# Nanobody variants against a Bacillales uracil DNA glycosylase superfamily protein

The target is a Bacillales protein of the uracil DNA glycosylase superfamily.

Target sequence: MNTDDYLQHFLPYIKDLPEPNQLQRSDLIHPNFLIEKNGNLEMYFSPHNEFINSGAKLVIVGITPGWTQMKRAFQEAKQQLGEGASLDNIIKSSKLVARFAGPMRKHLIEMLDTCGVHEIFGLRSCHLLFDHACDLLHTTSVIKYPVFIKGKNYTGYSPKIEQSTLLKTYAYGAFPEELKKIKSKFLLVPLGKRVSAVISKLVENGEIPGDYCLFGFPHPSGANGHRLKQFAEAKDHLQSIVRAYSRQK

Starting nanobody sequence: EVQLVESGGGVVQPGGSLRLSCAASGFLFALFTMYWYRQAAGIERELIAYIDKDGKTSYVDSVKGRFTISRDNSENTMYLQMNSLRAEDTGLYYCARARPPGLSGPSAASELLHWGQGTLVTVSS

Co-folded model of the target and the binder:
Amino acid sequence: MNTDDYLQHFLPYIKDLPEPNQLQRSDLIHPNFLIEKNGNLEMYFSPHNEFINSGAKLVIVGITPGWTQMKRAFQEAKQQLGEGASLDNIIKSSKLVARFAGPMRKHLIEMLDTCGVHEIFGLRSCHLLFDHACDLLHTTSVIKYPVFIKGKNYTGYSPKIEQSTLLKTYAYGAFPEELKKIKSKFLLVPLGKRVSAVISKLVENGEIPGDYCLFGFPHPSGANGHRLKQFAEAKDHLQSIVRAYSRQK
Amino acid sequence: EVQLVESGGGVVQPGGSLRLSCAASGFLFALFTMYWYRQAAGIERELIAYIDKDGKTSYVDSVKGRFTISRDNSENTMYLQMNSLRAEDTGLYYCARARPPGLSGPSAASELLHWGQGTLVTVSS
């Protein structure tokens, strides 16, 4: 799909990167990949952010991609370019390797399975969404591209999204436009309070439908010490939304 | 920081010509649709022309055939060549940047987030 995305502009810079196993932070957090700077906020390109799974039935939304996702995406993109893969395959492969890994993926899968998401897709477990059933899954963020503030991952709090013209443009402009490109009716999983707040506002304004939003879904990070309590409190509601989705025609 | 700086305005007689420039910095200029708007006294800003990343142009009827928008991506600069100027062309001329990639359709002037300061064009005898 042709869009006004940045991929073609950054492609020569990706080709010039070191080999994947030698790639360092200074190669990627670098002026060659800077999209826009606004005060202390710096937004960088990553190839996995160009991929949109238009047929997805489950959409999982974080605040913004982190450094680990960015690094994995660039490693894969550099490798695939060296092997002569098409641009469409490069961005898809980059997304597949970049999304959720380690303990976070495990926690996410456990909560999704407990909500019955695997059952409505005919899967033994949601771990298959990251493998054989990957066409059902789209992962994205309200802020499409990696954002750093004073060298650290932006987490949604300082500045608040509403206090930054750059962040507002992505969260309230680009993000709802991305969701409109998904042709299927889907379950929407906002990860954490900041993402839920953005999505709630978009629903209130009529910009995206709210019928199958899993509000209250805890952030799966190991740093979220409240995850188990948050999930226990939300579980019955989340399960009811999943069942409602499975009954739709 | 995103900056757009207009220049080239001035006083000109009816039938005359002016060339406006918009110098851009702080973003990937070549990838954005760029707009010229104008504002007459007491009126809201109105779109007059735009040029997309591939150089494709569009004009409102009141300026077609008289104004030409162009861009030089190597200099991060957009231009507006204005010929056969009329008194009703008097106003403050702004350049503006489109919303980020992934947003669809033209937007009302009040929804564009990055504007220049404007350059004044006065057409009088």
């Amino acid at each position: 799909m042709n869009t006004d995305d940045y991929l073609q502009h950054f492609l020569p810079y990706i080709k010039d990167l070191p080999e994947p196993n030698q790639l360092q932070r200074s190669d990627l957090i670098h002026p060659n990949f800077l999209i826009e700077k606004n005060g202390n906020l710096e937004m960088y390109f990553s190839p996995h952010n160009e991929f949109i799974n238009s047929g997805a039935k489950l959409v999982i939304v974080g605040i913004t991609p982190g450094w680990t996702q960015m690094k994995r995406a660039f490693q894969e993109a550099k490798q695939q370019l060296g092997e002569g893969a098409s641009l469409d395959n490069i961005i898809k492969s980059s997304k597949l390797v970049a999304r959720f890994a380690g303990p976070m993926r495990k926690h996410l899968i456990e909560m999704l399975d407990t909500c019955g998401v695997h059952e409505i897709f005919g899967l033994r477990s949601c771990h298959l969404l990251f493998d054989h059933a990957c066409d059902l899954l789209h992962t994205t963020s309200v802020i499409k591209y990696p954002v750093f503030i004073k060298g650290k991952n932006y987490t949604g709090y300082s500045p608040k999204i509403e206090q930054s013209t750059l962040l507002k443009t992505y969260a309230y402009g680009a993000f709802p436009e991305e969701l409109k490109k998904i042709k299927s009716k889907f379950l929407l999983v906002p990860l954490g309070k900041r993402v839920s707040a953005v999505i709630s506002k978009l629903v209130e304004n009529g910009e995206i439908p709210g019928d199958y939003c899993l509000f209250g879904f805890p952030h799966p990070s190991g740093a979220n010490g409240h995850r188990l309590k948050q999930f226990a409190e939300a579980k019955d509601h989340l399960q009811s939304i999943v069942r409602a989705y499975s009954r739709q025609k | 920081e995103v900056q757009l700086v207009e220049s080239g305005g001035g006083v000109v007689q009816p039938g005359g010509s002016l060339r406006l420039s918009c110098a851009a910095s702080g973003f990937l200029f070549a990838l954005f649709t760029m707009y010229w708007y104008r504002q007459a006294a007491g009126i809201e800003r109105e779109l007059i022309a735009y040029i997309d990343k591939d150089g494709k142009t569009s004009y409102v009827d009141s300026v077609k055939g008289r104004f030409t928008i162009s861009r030089d991506n190597s200099e991060n600069t957009m231009y507006l060549q204005m010929n056969s100027l009329r008194a009703e062309d008097t106003g403050l001329y702004y350049c503006a940047r489109a919303r980020p990639p992934g947003l669809s359709g033209p937007s009302a002037a009040s929804e564009l987030l990055h504007w220049g300061q404007g350059t004044l064009v006065t057409v009088s005898s």

The site spans a helix bearing Y6, H9 and F10, a strand around E36, and a helical stretch from T165 to E177. At the start, binder L28 and L31 in CDR1 lie against the first helix. In CDR3, binder R97 forms a salt bridge with target E36, while P100, L103 and S104 meet the other helical stretch.

All structures and binding effects here are computed, not measured, and may be mistaken. Numbering is sequential along each chain and follows no antibody scheme. Each candidate is compared with the reference, the best design so far.

## K53N and L103S

What happens when binder K53 becomes asparagine and L103 becomes serine?

Predicted affinity is lower, and the start remains the reference. K53 in CDR2 has no stable target contact, whereas L103 rests on target G173 and E177. Serine may be too small to fill that role, but the candidate has no reliable pose, and neither mutation can be blamed separately.

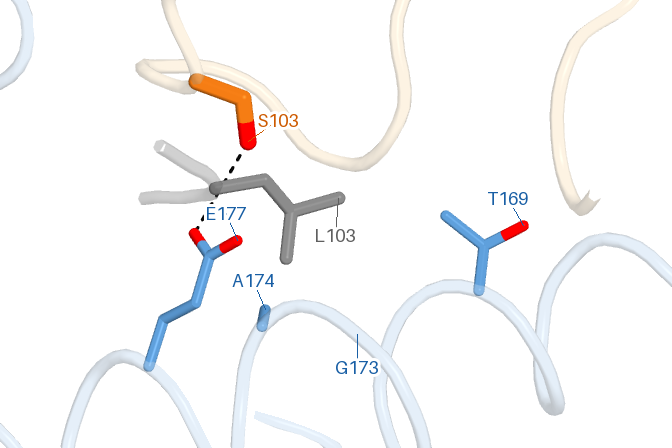
L103S near target T169, G173, A174 and E177, with the old side chain gray, the new one orange and target residues blue. Here and below, any dashes link polar atoms that lie close in one sampled model; the text follows the consensus of the predictions, so the two can differ.

## L28T

How does threonine compare with leucine at binder position 28?

It is computed to be highly favorable, and L28T is carried forward. Leucine lies against target Y6, H9 and F10. With threonine the pose shifts: the residue hydrogen-bonds to the backbone of target L34, pairs backbone to backbone with I35 and nestles against it.

Binder G26 gains a backbone hydrogen bond with target K37, F27 meets target E36 and L31 reaches target F10, while L103 leaves target G173. Threonine's small, hydroxyl-bearing side chain probably helps CDR1 line up along the target strand.

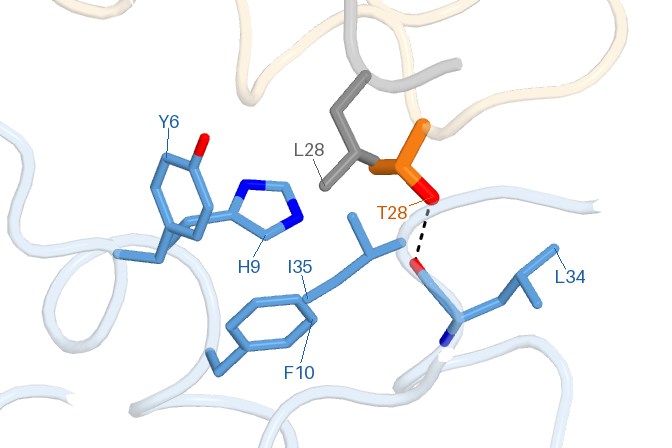
L28T with target Y6, H9, F10, L34 and I35.

## R99N

What does exchanging binder R99 for asparagine do?

Predicted affinity rises, so R99N joins the reference. The CDR3 arginine only grazes target T169, Y172 and G173, and asparagine grazes just T169. Binder K53 also loses contact with target D4. Shedding a long, charged side chain with little to do may help, but the contacts do not explain the gain.

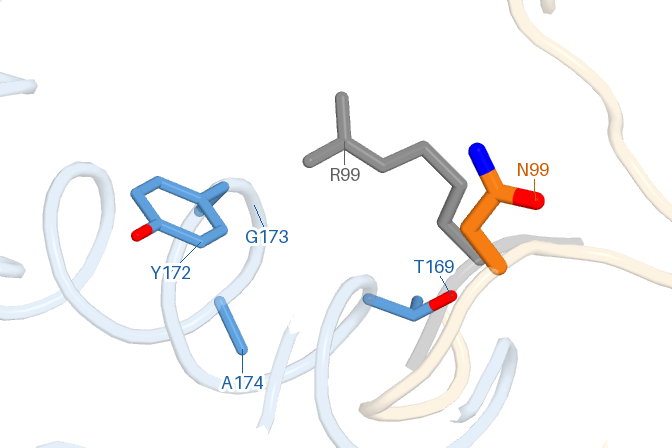
R99N beside target T169, Y172, G173 and A174.

## L103W

How does tryptophan fare in place of binder L103?

The mutation is computed to be strongly unfavorable and is dropped. In the reference, leucine merely brushes target D4, and the tryptophan candidate cannot be placed with confidence. The large ring might disturb the shape of CDR3, though so faint a contact offers little explanation.

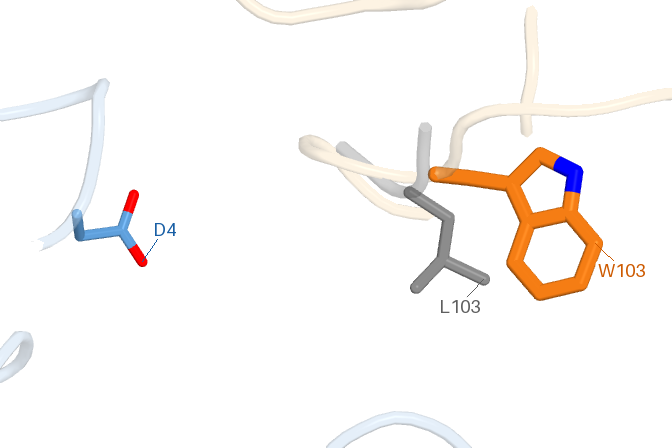
L103W near target D4.

## T28I and L31M

What follows from putting isoleucine at binder position 28 and methionine at 31?

This candidate has lower predicted affinity, and the reference stands. Isoleucine settles on target Y6 and H9, without threonine's hydrogen bonds to L34 and I35. Methionine touches target D5 and Y6, where leucine covers Y6, H9, F10 and I35.

Binder G26 and F27 lose their strand contacts, P100 moves from target T169 to G173, and L113 reaches target T165. Release of the strand is a plausible cause, although the two mutations are not separated.

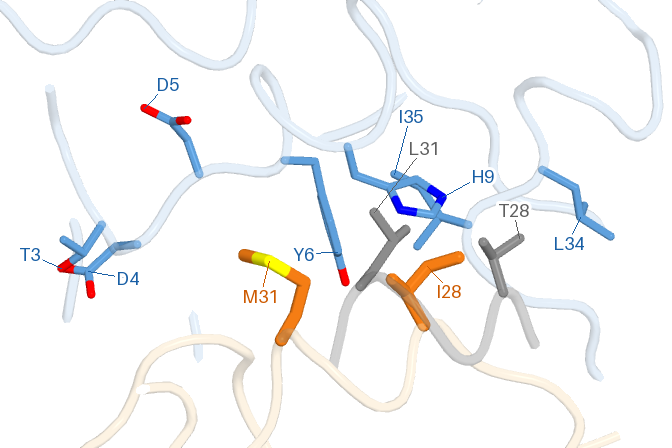
T28I and L31M among target D5, Y6, H9, L34 and I35.

## G26D

Does it matter whether binder position 26 is glycine or aspartate?

Predicted affinity is essentially unchanged, and G26 stays. Both residues make the backbone hydrogen bond with target K37. Aspartate also leans against that lysine, but no salt bridge appears despite their opposite charges. The position seems to contribute mainly through its backbone.

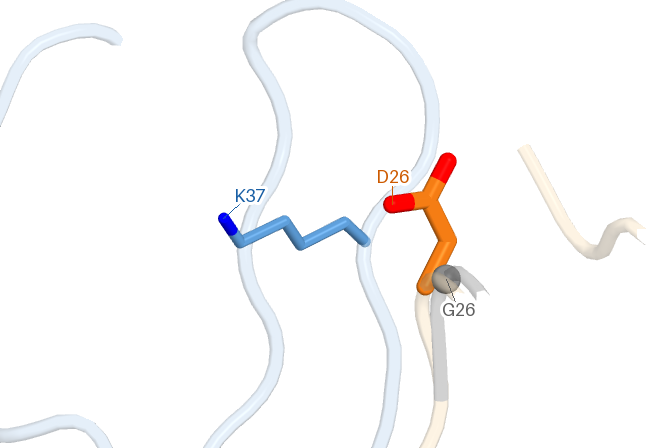
G26D next to target K37.

## S107L

What is the effect of leucine at binder S107?

Predicted affinity falls sharply, so serine is retained. S107 in CDR3 has no lasting contact with the target, and the leucine candidate yields no dependable pose. The contacts give no reason for the drop, though a larger hydrophobic side chain could alter how the loop folds.

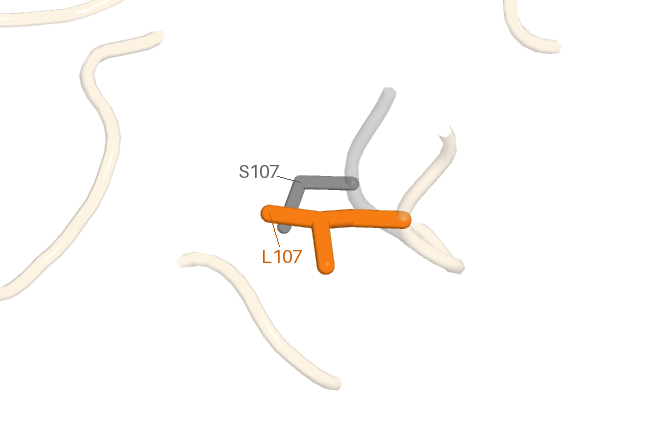
S107L, with no target residue close enough to be drawn.

## F32L and P101I

How does the binder respond when F32 becomes leucine and P101 becomes isoleucine?

The pair is computed to be very unfavorable, and neither is kept. F32 in CDR1 lightly touches target Y6, I35 and E36, while leucine skims only Y6. Position 101 trades target D4 for T169, Y170, G173 and A174, and binder L31 loses target I35. Looser CDR1 packing may outweigh the new helix contacts, but either mutation could be responsible.

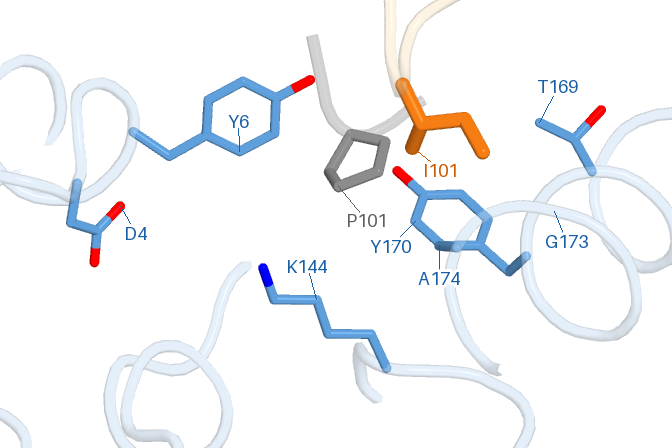
P101I with target D4, Y6, T169, Y170, G173 and A174.

## P100F

What comes of replacing binder P100 with phenylalanine?

The result is lower predicted affinity, leaving the reference as it is. Proline sits on target T169 and Y170, and phenylalanine extends that coverage to G173 and A174. Binder K53 gains a salt bridge with target D5 and contact with Y6.

However, binder D54 comes close to the like-charged target D5. Binder V2, G26 and L31 also lose their contacts with target E36, K37 and I35, respectively. The wider helix coverage appears to come at the strand's expense.

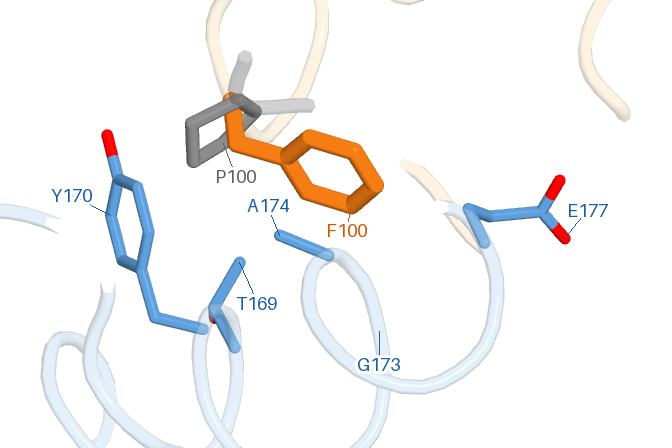
P100F against target T169, Y170, G173, A174 and E177.

## T28F

And if binder T28 becomes phenylalanine?

Predicted affinity is much lower, and threonine stays. The reference hydrogen-bonds to target L34 and I35 here, while the candidate has no trustworthy pose. Phenylalanine lacks a hydroxyl to offer the L34 backbone, and its bulk may hinder close pairing with the strand.

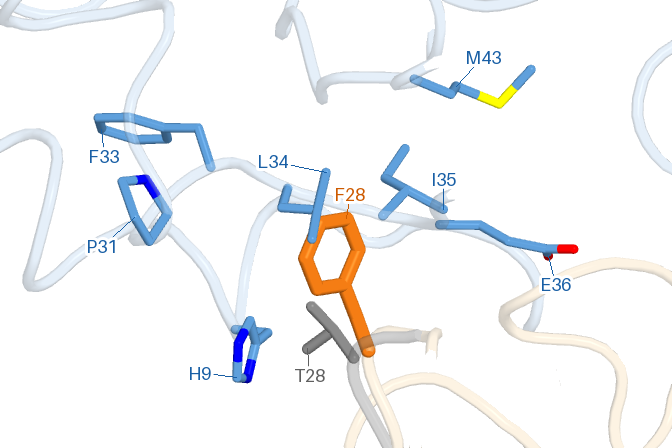
T28F laid onto the reference pose, near target H9, P31, L34, I35 and E36.

## F32W and R97L

Where do tryptophan at binder position 32 and leucine at 97 lead?

Together they are computed to be strongly unfavorable and are set aside. No confident placement emerges. Leucine cannot reproduce the salt bridge from R97 to target E36, and tryptophan may crowd the spot where F32 brushes target Y6, I35 and E36. Their separate effects are unknown.

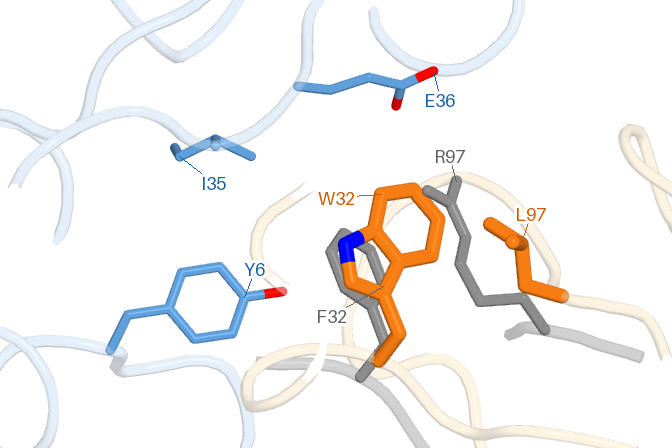
F32W and R97L around target Y6, I35 and E36.

## P100Y and P101I

What if the adjacent binder prolines, P100 and P101, become tyrosine and isoleucine?

Predicted affinity is higher, and both mutations enter the reference. Tyrosine keeps proline's contacts with target T169 and Y170 and adds G173 and A174, whose small size plausibly leaves room for a ring. Position 101 leaves target D4 for the more hydrophobic Y6, I35 and Y145, and its backbone hydrogen-bonds to Y170. Unlike proline, isoleucine has a backbone NH available for such bonds.

Binder T28 gains packing against target I35, and K53 against target Y6, while V2 and G26 lose their strand contacts. Since a ring at 100 and isoleucine at 101 each appear in a candidate computed to be unfavorable, the benefit may depend on this particular pairing.

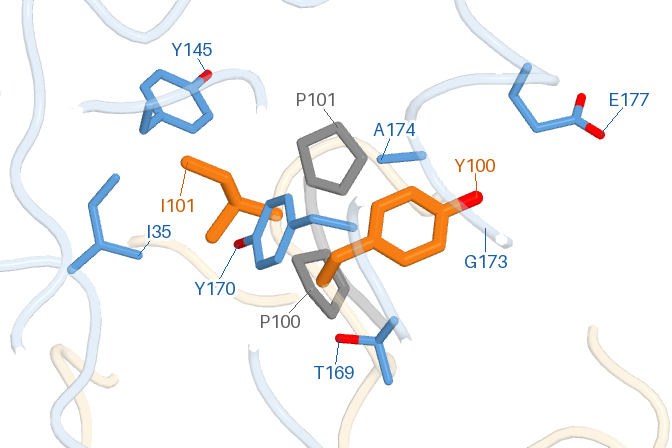
P100Y and P101I with target I35, Y145, T169, Y170, G173 and A174.

## L31R and K53I

How do arginine at binder position 31 and isoleucine at 53 perform?

They give far lower predicted affinity and are not carried forward. In the reference, L31 is tucked among target Y6, H9, F10 and I35, and K53 lies against target Y6. Burying a charge in that largely nonpolar patch is likely costly, but the candidate's pose is uncertain and K53I may contribute.

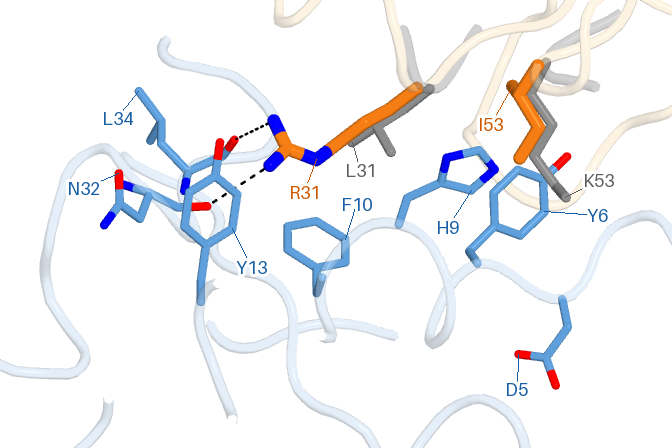
L31R and K53I near target D5, Y6, H9 and F10.

## T28F and A30N

What does phenylalanine at binder position 28 do when A30 also becomes asparagine?

This combination is computed to be highly unfavorable, so the reference holds. Phenylalanine spreads over target H9, F10, N32, L34 and I35 but makes neither of threonine's hydrogen bonds. Asparagine rests on and hydrogen-bonds to target H9, which alanine hardly reaches. Binder L31 and F32 both lose target I35. The added contacts apparently do not make up for the lost fit along the strand, though the effect of A30N alone is unknown.

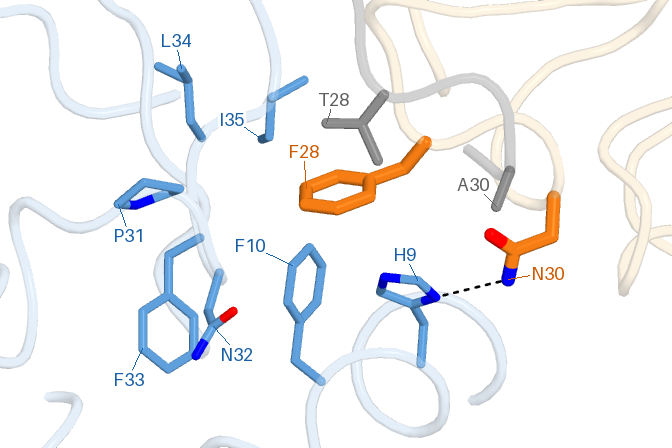
T28F and A30N with target H9, F10, N32, L34 and I35.

## The design with L28T, R99N, P100Y and P101I

The best design of the series carries these four mutations. Its predicted affinity is far higher than the start's, and its interface is modelled with confidence.

Final sequence: EVQLVESGGGVVQPGGSLRLSCAASGFTFALFTMYWYRQAAGIERELIAYIDKDGKTSYVDSVKGRFTISRDNSENTMYLQMNSLRAEDTGLYYCARANYIGLSGPSAASELLHWGQGTLVTVSS

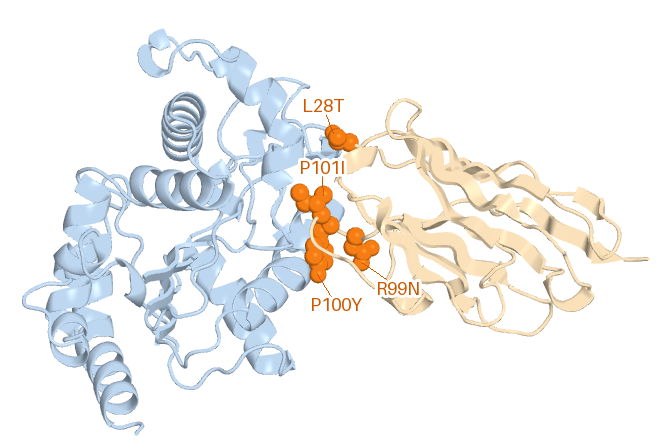
The whole final complex, with the target pale blue, the binder pale orange and side chains that differ from the start as orange spheres.

What does this target want from a binder?

In CDR1, the predictions favor threonine at 28, hydrogen-bonded to the backbone of target L34 and I35, and leucine at 31 among target Y6, H9, F10 and I35. The rings of binder F27 and F32 rest on target E36 and I35.

In CDR3, they favor a positive R97 opposite target E36 and a compact, polar N99 at target T169. Aromatic Y100 covers the helix from target T169 to A174, paired with aliphatic I101 against target Y6, I35 and Y145. The backbones of binder N99, I101 and G102 add hydrogen bonds to target T169, Y170 and Y6, respectively.

The predictions disfavor larger hydrophobic residues at 28, tryptophan at 103 and leucine at 107. Paired mutations also caution against a charge at 31, replacing F32 or removing R97. Above all, they favor keeping CDR1 seated on target L34 and I35 over gaining contact elsewhere.